# Shaping a nanobody against death-on-curing protein

The target is a bacterial death-on-curing protein. Its site combines helical surface with a neighbouring loop, offering hydrophobic patches, exposed backbone and charged side chains.

Target sequence: MKKRPKVPEFLGIEEILQIHQDHLARDGGSPGIRDLELLQSAVVMPMAQFGGEYLHRDLFEMAAAYLFHIVQNHPFGDANKRTGAAAADIFLTLNGIDLRTEEKTFESIVLSVAEGKTDKSKLTQFLRESSQK

The binder is a nanobody of 121 residues, numbered sequentially along the chain rather than by an antibody scheme.

Starting sequence: QVQLVETGGGSVQAGDSLTLSCAASERIRFASIMGWYRQVPGKEREPVAALLVIDGFTNYADSVEGRFTISRDNAKNTMYLRMSSLKPEDTAVYYCAANEWISVDELYEYWGQGTQVTVSS

The two are predicted to dock like this:
């Protein structure tokens, strides 16, 4: 039986771009990257290290980092909230965590992040409390 | 090119407080982590505290959590480490450091020259 690895499965820039494109195809919106540097910044944050350790210490902090930084950095012309929310959910799923929350509740938290009313720590707590292994 | 300069080191007694400062010669980009390492002679440098520049998110080594506080003054390009309840085992050279991502695959690392902190019983 394999022990759980300490290295999470991260979403890179290609995965985030695919998630964004899927949402545009499904729900519409203007295509394109508004700011590539801000996109790369948002993608780096969950995996960023200091002293050989992840700055975001568990999967929920990392998932929150995807959502928060994509939404706050606004790297796409459209669908930033949808892309950020999907990135967090997909990241958790890839790492064996099932996010269980009502869609309206999750949408409300994401909007609150976009409006600057929910910080990353509170978002992390929401994701942790709303998730099953 | 960014230069980091530490100040505020010195000798204190166990239980005292001390604040270290790290001045950066230029603004560190928001896709960056700033933080502190410490090194006891004969041992490897170890991370002590880190701060994500864009949103102020902080992380601490277990050995200092609750006693040390990292913070930043954006207007002055200066980061601080407030150390309280100091113990003799906190004696080390403290280094300011920064990790700056230019892109997902391109990281620049900056280091200060270090400042000595000595804690006597």

Every structure and outcome here is computed, and none is measured. Each trial makes its replacements in the best design so far and is compared with it.

## Trial 1: p.Phe57Asp

Binder Phe57, in CDR2, rests against target Leu55, His56 and Lys120. If built, would the aspartate variant be expected to bind better than the starting design?

Result: Probably not; it is predicted to fall far short. No reliable binding pose emerges. A small, charged side chain presumably cannot cover the surface that a flat ring does.

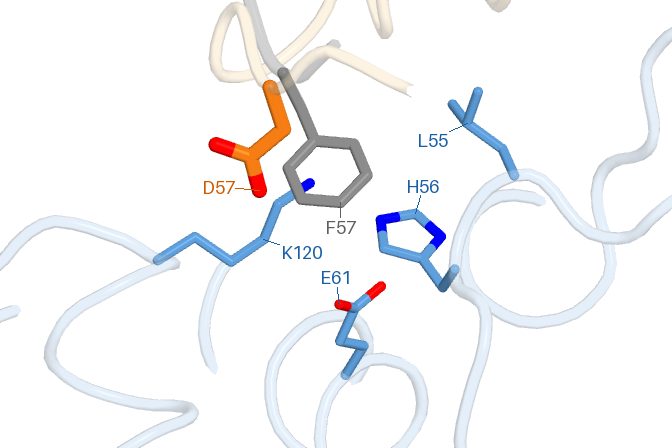
The p.Phe57Asp variant laid onto the earlier pose near target Leu55, His56 and Lys120, with the old side chain gray, the new one orange and target residues blue. The close-ups each come from a single predicted structure, whose polar contacts are dashed; the text goes by what most predictions agree on, which may be fewer bonds.

## Trial 2: p.Asp55Gln

Binder Asp55, in CDR2, touches target His69 and forms a salt bridge with target Lys120. Is glutamine likely to gain or lose affinity?

Result: A large loss is predicted, and the complex cannot be modelled with confidence. Glutamine is both neutral and longer, and either difference could spoil the fit.

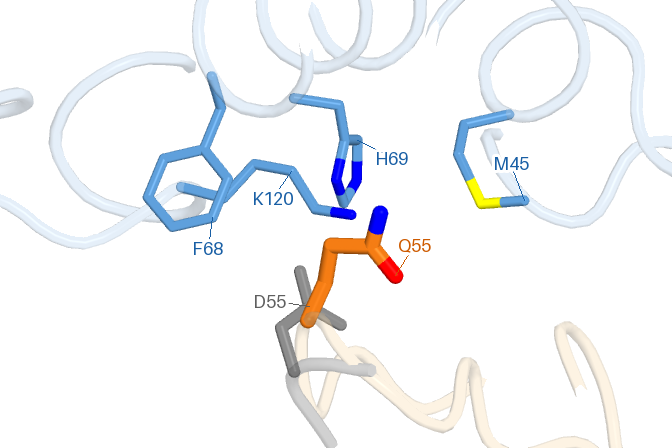
The p.Asp55Gln variant laid onto the earlier pose, near target His69 and Lys120.

## Trial 3: p.Asp55Tyr and p.Ala97Val

Binder Asp55 meets target His69 and Lys120, while Ala97 in CDR3 touches target Phe50. Is predicted binding preserved when both grow?

Result: No, it is greatly reduced in the model, which finds no dependable pose. Losing the aspartate is a plausible cause, though valine's share is unknown.

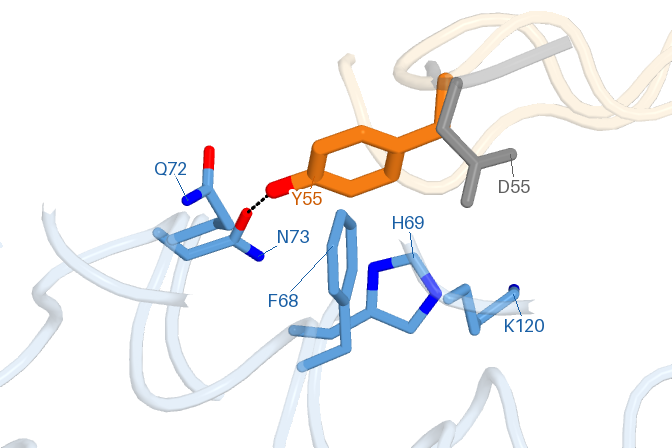
The p.Asp55Tyr replacement near target Phe68, His69 and Lys120.

## Trial 4: p.Asn99Ile, p.Glu100Gln and p.Trp101Tyr

In the binder's CDR3, Asn99 hydrogen-bonds to the backbone of target Gln49, Glu100 has no steady contact, and Trp101 lies against target Val44 and Ala48. Would this variant be expected to beat the starting design?

Result: Most likely, yes, by prediction, and all three replacements carry forward. Ile99 meets target Phe50, while Gln100 makes no lasting contact. Tyr101 touches target Val44, Met45 and Ala48 and takes over the bond to the Gln49 backbone. Nearby, binder Phe30 gains contact with target Glu37 as Arg29 loses its salt bridge there. Adding hydrophobic contact while keeping that backbone bonded may explain the gain, but no single replacement can be credited.

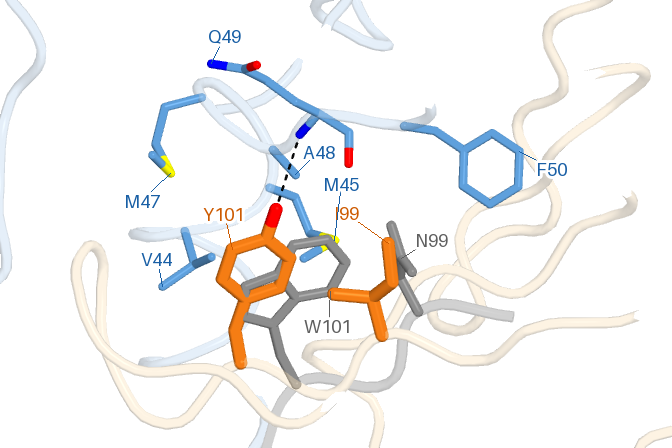
The p.Trp101Tyr and p.Asn99Ile replacements beside target Val44, Met45, Ala48, Gln49 and Phe50.

## Trial 5: p.Ile33Val

Binder Ile33, in CDR1, contacts target Ala48, Gln49, Phe50 and Leu55. Should trimming it by a methyl group raise or lower predicted affinity?

Result: Affinity is predicted to rise, and Val33 is kept. It touches only target Phe50 and Leu55, so added contact is not the explanation. Perhaps the smaller side chain lets the target loop settle more comfortably.

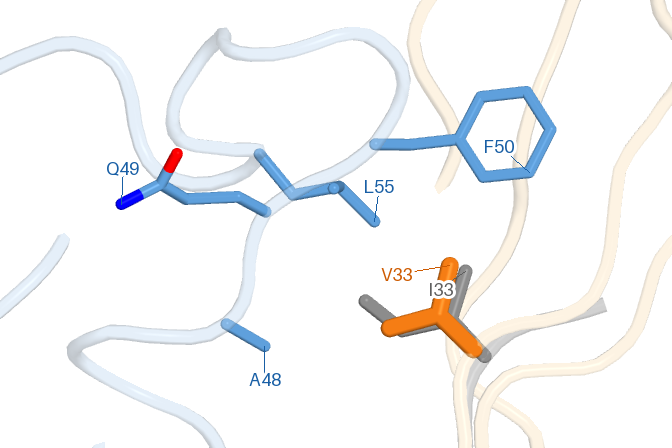
The p.Ile33Val replacement beside target Ala48, Gln49, Phe50 and Leu55.

## Trial 6: p.Leu52Val, p.Asp55Tyr and p.Tyr101Arg

Binder Leu52, in CDR2, touches target Met45 and Leu55, and Asp55 pairs with target Lys120. Binder Tyr101 covers target Val44, Met45 and Ala48 and bonds to the Gln49 backbone. Does modelled binding survive these replacements?

Result: No, predicted binding drops sharply, with no trustworthy pose. Shortening a hydrophobic residue, removing the acid and putting charge on a nonpolar patch could each contribute.

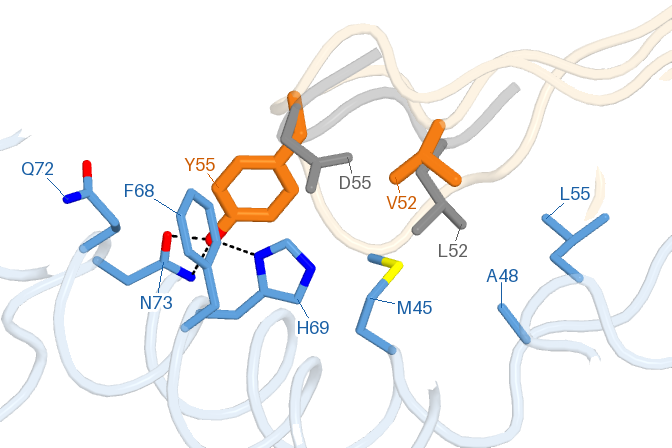
The p.Asp55Tyr and p.Leu52Val replacements near target Met45, Leu55 and His69.

## Trial 7: p.Phe30Lys, p.Ala31Tyr and p.Ile99Tyr

In CDR1, binder Phe30 lies against target Glu37 and Leu38, its backbone bonding to Glu37, and Ala31 touches target Ser41. Binder Ile99 only grazes target Gln49 and Phe50. Would this variant be expected to outdo the best design so far?

Result: Probably not; it is predicted to fall short. Tyr99 reaches target Phe50, but Lys30 and Tyr31 make no steady contact. Binder Arg27, Arg29 and Ile54 also let go of target Glu37, Gln40 and His69, respectively. CDR1 seems to disengage from the helix.

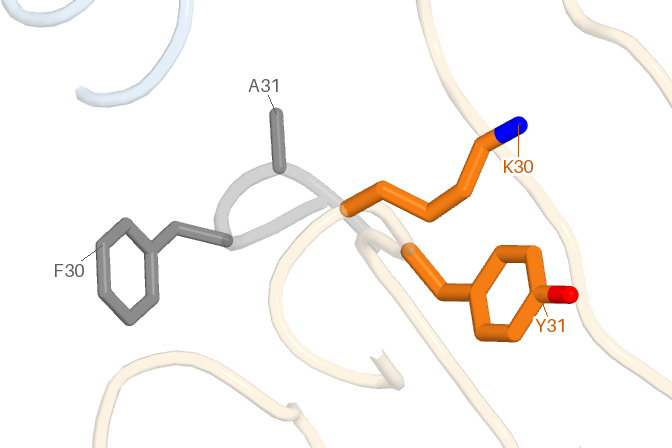
The p.Phe30Lys and p.Ala31Tyr replacements, with the old binder laid onto the new pose and no target residue close enough to draw.

## Trial 8: p.Val33Gln and p.Asp55Gln

Binder Val33 touches target Phe50 and Leu55, while Asp55 meets target His69 and Lys120. Are glutamines here likely to gain or lose affinity?

Result: The prediction is a heavy loss, without a credible pose. Gln55 alone did as much in trial 2, so this says little about Gln33.

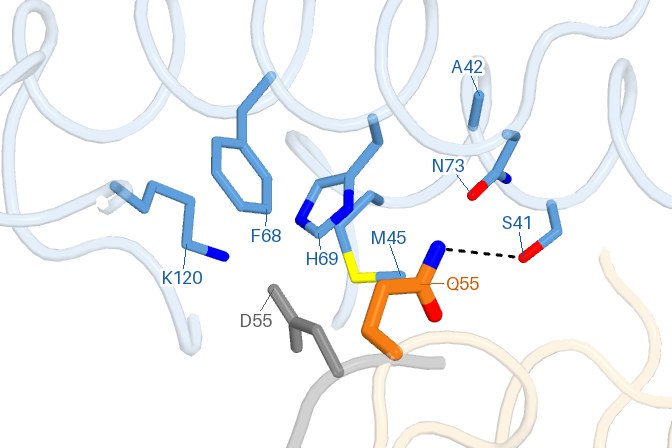
The p.Asp55Gln replacement near target Met45, His69 and Lys120.

## Trial 9: p.Val33Leu and p.Phe57His

Binder Val33 sits against target Phe50 and Leu55, and Phe57 against target Leu55, His56 and Lys120. Is predicted binding preserved?

Result: No, modelled binding is much weaker. Leu33 keeps valine's partners, but His57 only brushes target Leu55, Glu61 and Lys120. Binder Arg27 loses its salt bridge to target Glu37, Asn59 its hydrogen bond to target Arg57, and Ala97 its contact with target Phe50. Such scattered losses suggest a shifted fit, which either replacement might cause.

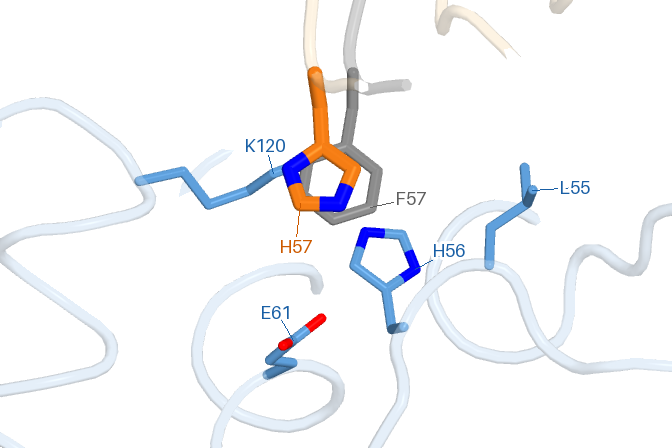
The p.Phe57His replacement near target Leu55, His56, Glu61 and Lys120.

## Trial 10: p.Thr58Ser and p.Tyr108Ile

Neither binder Thr58 in CDR2 nor Tyr108 in CDR3 steadily touches the target. Would this variant be expected to beat the best design so far?

Result: Most likely, yes; predicted binding improves, and both replacements carry forward. Neither new residue makes steady contact, and binder Asn59 merely trades its hydrogen bond to target Arg57 for packing against it. The contacts do not explain this gain.

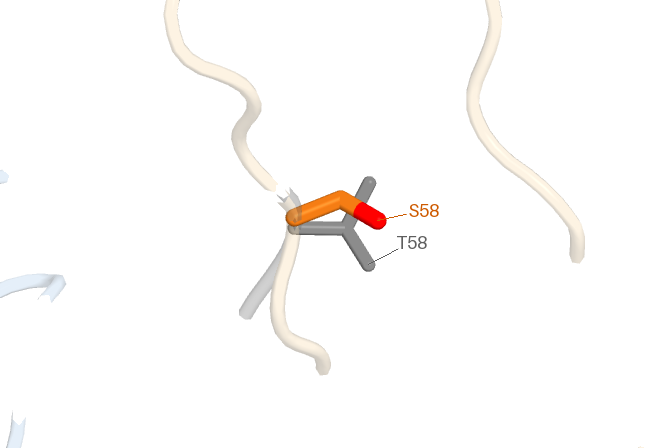
The p.Thr58Ser replacement, with no target residue close enough to draw.

## Trial 11: p.Asp55Glu

Binder Asp55 touches target His69 and pairs with Lys120. Glutamate keeps the charge and adds a methylene group. Will predicted affinity rise or fall?

Result: It is predicted to fall steeply. Glu55 retains both contacts and even hydrogen-bonds to target His69, while binder Val104 gains target Met47. Yet binder Arg29 loses target Gln40, and Phe30 loses target Leu38 and its backbone bond to Glu37. The longer acid may displace the binder at CDR1's expense, so charge alone appears insufficient.

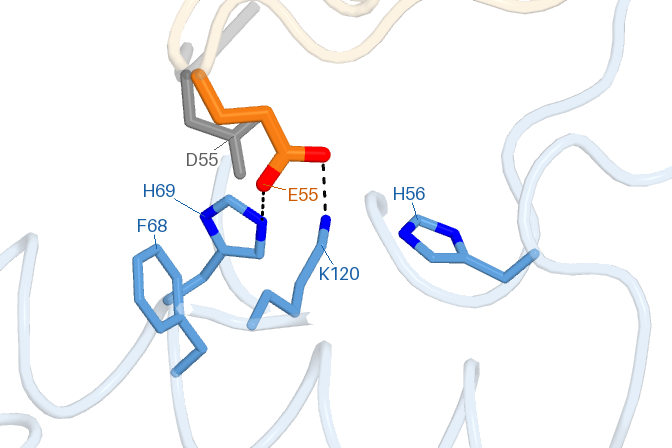
The p.Asp55Glu replacement near target His69 and Lys120.

## Trial 12: p.Gly35Ala and p.Val104Ala

Binder Gly35, in CDR1, skims target Phe50, and Val104, in CDR3, skims target Val43, Val44 and Met47. Is modelled binding preserved with alanine at both?

Result: Yes, it is essentially preserved in the prediction, and the best design so far stays. Ala35 meets target Phe50, Ala104 meets Met47, and binder Asp55 and Tyr101 strengthen ties to target His69 and Met45. However, binder Val33 loses target Phe50 and Tyr37 loses target Gly51. Gains and losses may cancel.

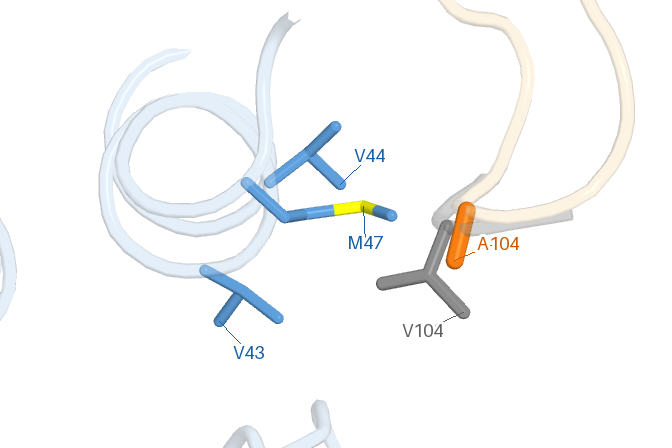
The p.Val104Ala replacement near target Val43, Val44 and Met47.

## Trial 13: p.Tyr101Phe

Binder Tyr101 lies against target Val44 and Ala48 and hydrogen-bonds to the Gln49 backbone. Without its hydroxyl, would it be expected to beat the best design so far?

Result: Probably not; predicted binding is weaker. Phe101 touches target Val44, Met45 and Ala48, and binder Val104 gains target Met47, but the hydrogen bond disappears. This lone replacement suggests that the bond is worth more than the extra packing.

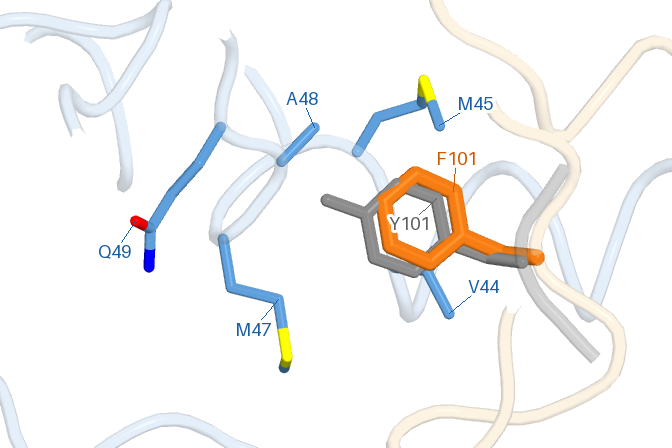
The p.Tyr101Phe replacement beside target Val44, Met45, Ala48 and Gln49.

## Trial 14: p.Ala50Met, p.Ile54Thr and p.Ala97Ile

Binder Ala50 in CDR2 and Ala97 in CDR3 both touch target Phe50, while Ile54 in CDR2 contacts target Met45 and His69. Is this variant likely to gain or lose affinity?

Result: A large loss is predicted. Met50 and Ile97 still meet target Phe50, with Met50 also reaching Leu55, but Thr54 only grazes His69. Despite gains at binder Asn59 and Val104, CDR1 loses its polar links to target Glu37 and Gln40. Crowding around Phe50, poorer packing by Thr54, or both may be responsible.

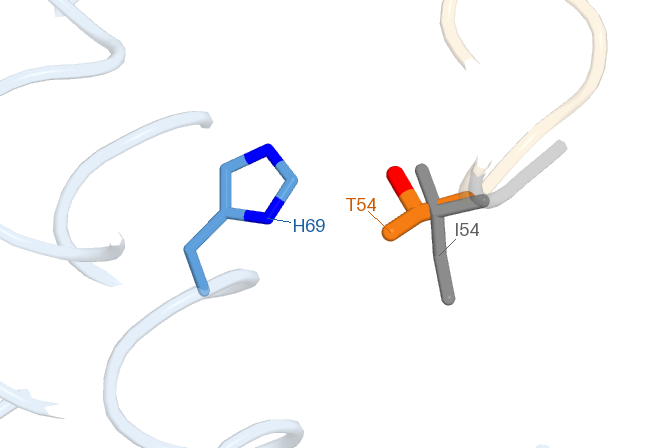
The p.Ile54Thr replacement near target His69, with the old binder laid onto the new pose.

## Trial 15: p.Phe30Trp and p.Phe57His

Binder Phe30 contacts target Glu37 and Leu38, and Phe57 contacts target Leu55, His56 and Lys120. Does predicted binding hold with different rings?

Result: Yes, it is predicted to be about the same, and neither replacement is adopted. Both rings keep their partners. New hydrogen bonds join the Trp30 backbone to target Ser41, His57 to the target Leu55 backbone, and binder Asn59 to the target Tyr54 backbone. Histidine can evidently be accommodated, which casts suspicion on Leu33 in trial 9 without isolating it.

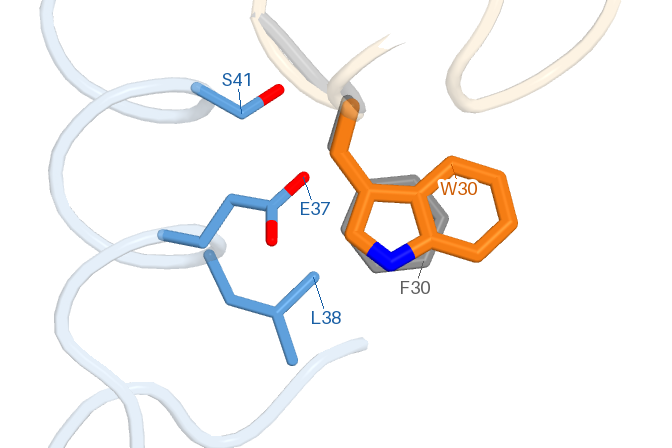
The p.Phe30Trp replacement beside target Glu37, Leu38 and Ser41.

## Trial 16: p.Val33Leu, p.Asp55Trp and p.Asn59Trp

Binder Val33 touches target Phe50 and Leu55, and Asp55 meets target His69 and Lys120. Binder Asn59, in CDR2, bonds to the target Leu55 backbone and rests against Arg57. Would the bulkier variant be expected to beat the best design so far?

Result: Probably not; it is predicted to fall far short, with no convincing pose. Losing Asp55 could suffice, although the other replacements may add crowding.

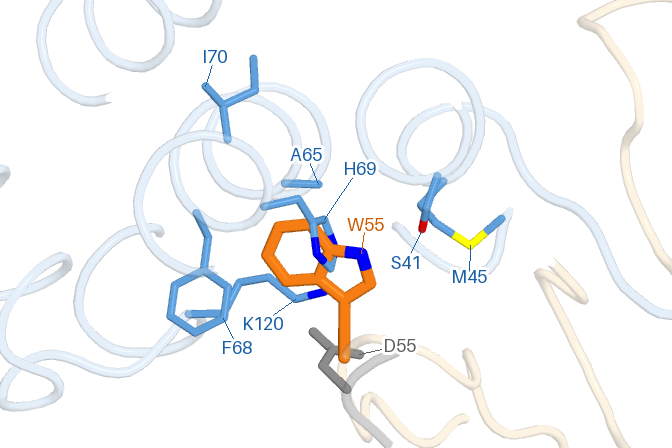
The p.Asp55Trp variant laid onto the earlier pose, near target Phe68, His69 and Lys120.

## Trial 17: p.Arg29Lys, p.Phe30Tyr and p.Ile54Thr

Binder Arg29 hydrogen-bonds to target Gln40, Phe30 contacts target Glu37 and Leu38, and Ile54 contacts target Met45 and His69. Should predicted affinity go up or down?

Result: It is predicted to go down. Lys29 only brushes target Glu37, Tyr30 keeps its packing but loses the backbone bond to Glu37, and Thr54 skims its former partners. Binder Arg27 also loses its salt bridge. These modest chemical changes seem to loosen CDR1 and CDR2 together.

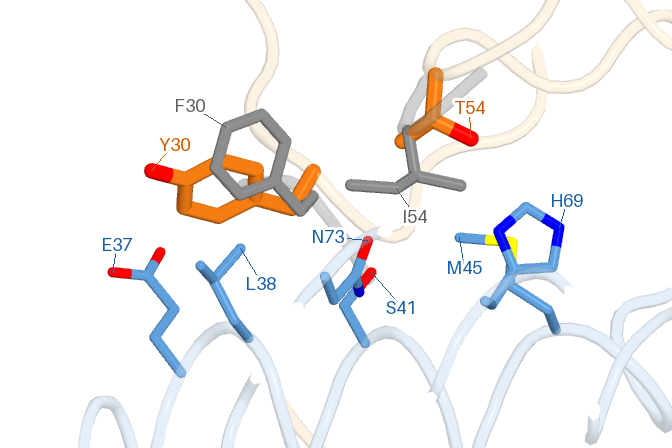
The p.Phe30Tyr and p.Ile54Thr replacements near target Glu37, Leu38, Met45 and His69.

## Trial 18: p.Val33Ile, p.Ile54Ser and p.Tyr101Leu

Binder Val33 meets target Phe50 and Leu55, and Ile54 meets target Met45 and His69. Binder Tyr101 touches target Val44 and Ala48 and bonds to the Gln49 backbone. Is modelled binding preserved?

Result: No, it is predicted to be far weaker. Ile33 retains only target Phe50, Leu101 retains only Val44, and Ser54 hardly reaches Met45 and His69. Binder Val104 gains target Met47, but CDR1's polar links to Glu37 and Gln40 vanish. Trials 5 and 13 make both Ile33 and the missing hydroxyl plausible contributors.

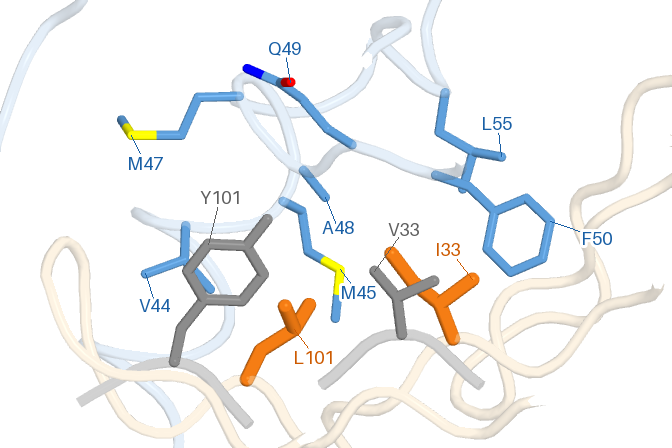
The p.Tyr101Leu and p.Val33Ile replacements near target Val44, Ala48, Gln49, Phe50 and Leu55.

## What this target wants from a binder

The best design overall comes from trial 10 and carries p.Ile33Val, p.Thr58Ser, p.Asn99Ile, p.Glu100Gln, p.Trp101Tyr and p.Tyr108Ile. It is predicted to bind far better than the start, through a confidently modelled interface.

Final sequence: QVQLVETGGGSVQAGDSLTLSCAASERIRFASVMGWYRQVPGKEREPVAALLVIDGFSNYADSVEGRFTISRDNAKNTMYLRMSSLKPEDTAVYYCAAIQYISVDELIEYWGQGTQVTVSS

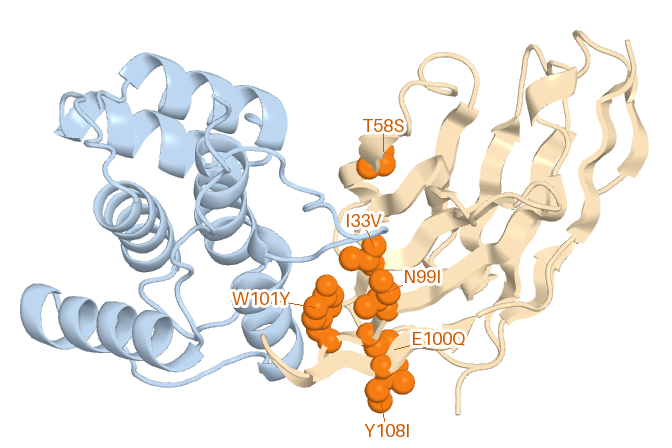
The final complex, with the target pale blue, the binder pale orange and side chains that differ from the start as orange spheres.

The predictions favor a close hydrophobic fit around target Phe50, supplied by binder Val33, Ala50, Ala97 and Ile99 with framework Tyr37 and Pro47. Valine does better than isoleucine at binder position 33. At 101 they favor tyrosine, whose ring covers target Val44 and Ala48 while its hydroxyl can reach the Gln49 backbone.

In CDR2, they favor the short acid Asp55 beside target His69 and Lys120, hydrophobic Leu52 and Ile54 against target Met45, and a ring at binder position 57, with Asn59 bonding to the target Leu55 backbone. In CDR1, binder Arg27, Arg29 and an aromatic residue at 30 hold target Glu37, Gln40 and Leu38.

The predictions argue against replacing binder Asp55, even with glutamate, putting aspartate at 57, or removing the hydroxyl of Tyr101. More tentatively, since those replacements come in combinations, they disfavor small polar residues at binder position 54 and much added bulk around target Phe50.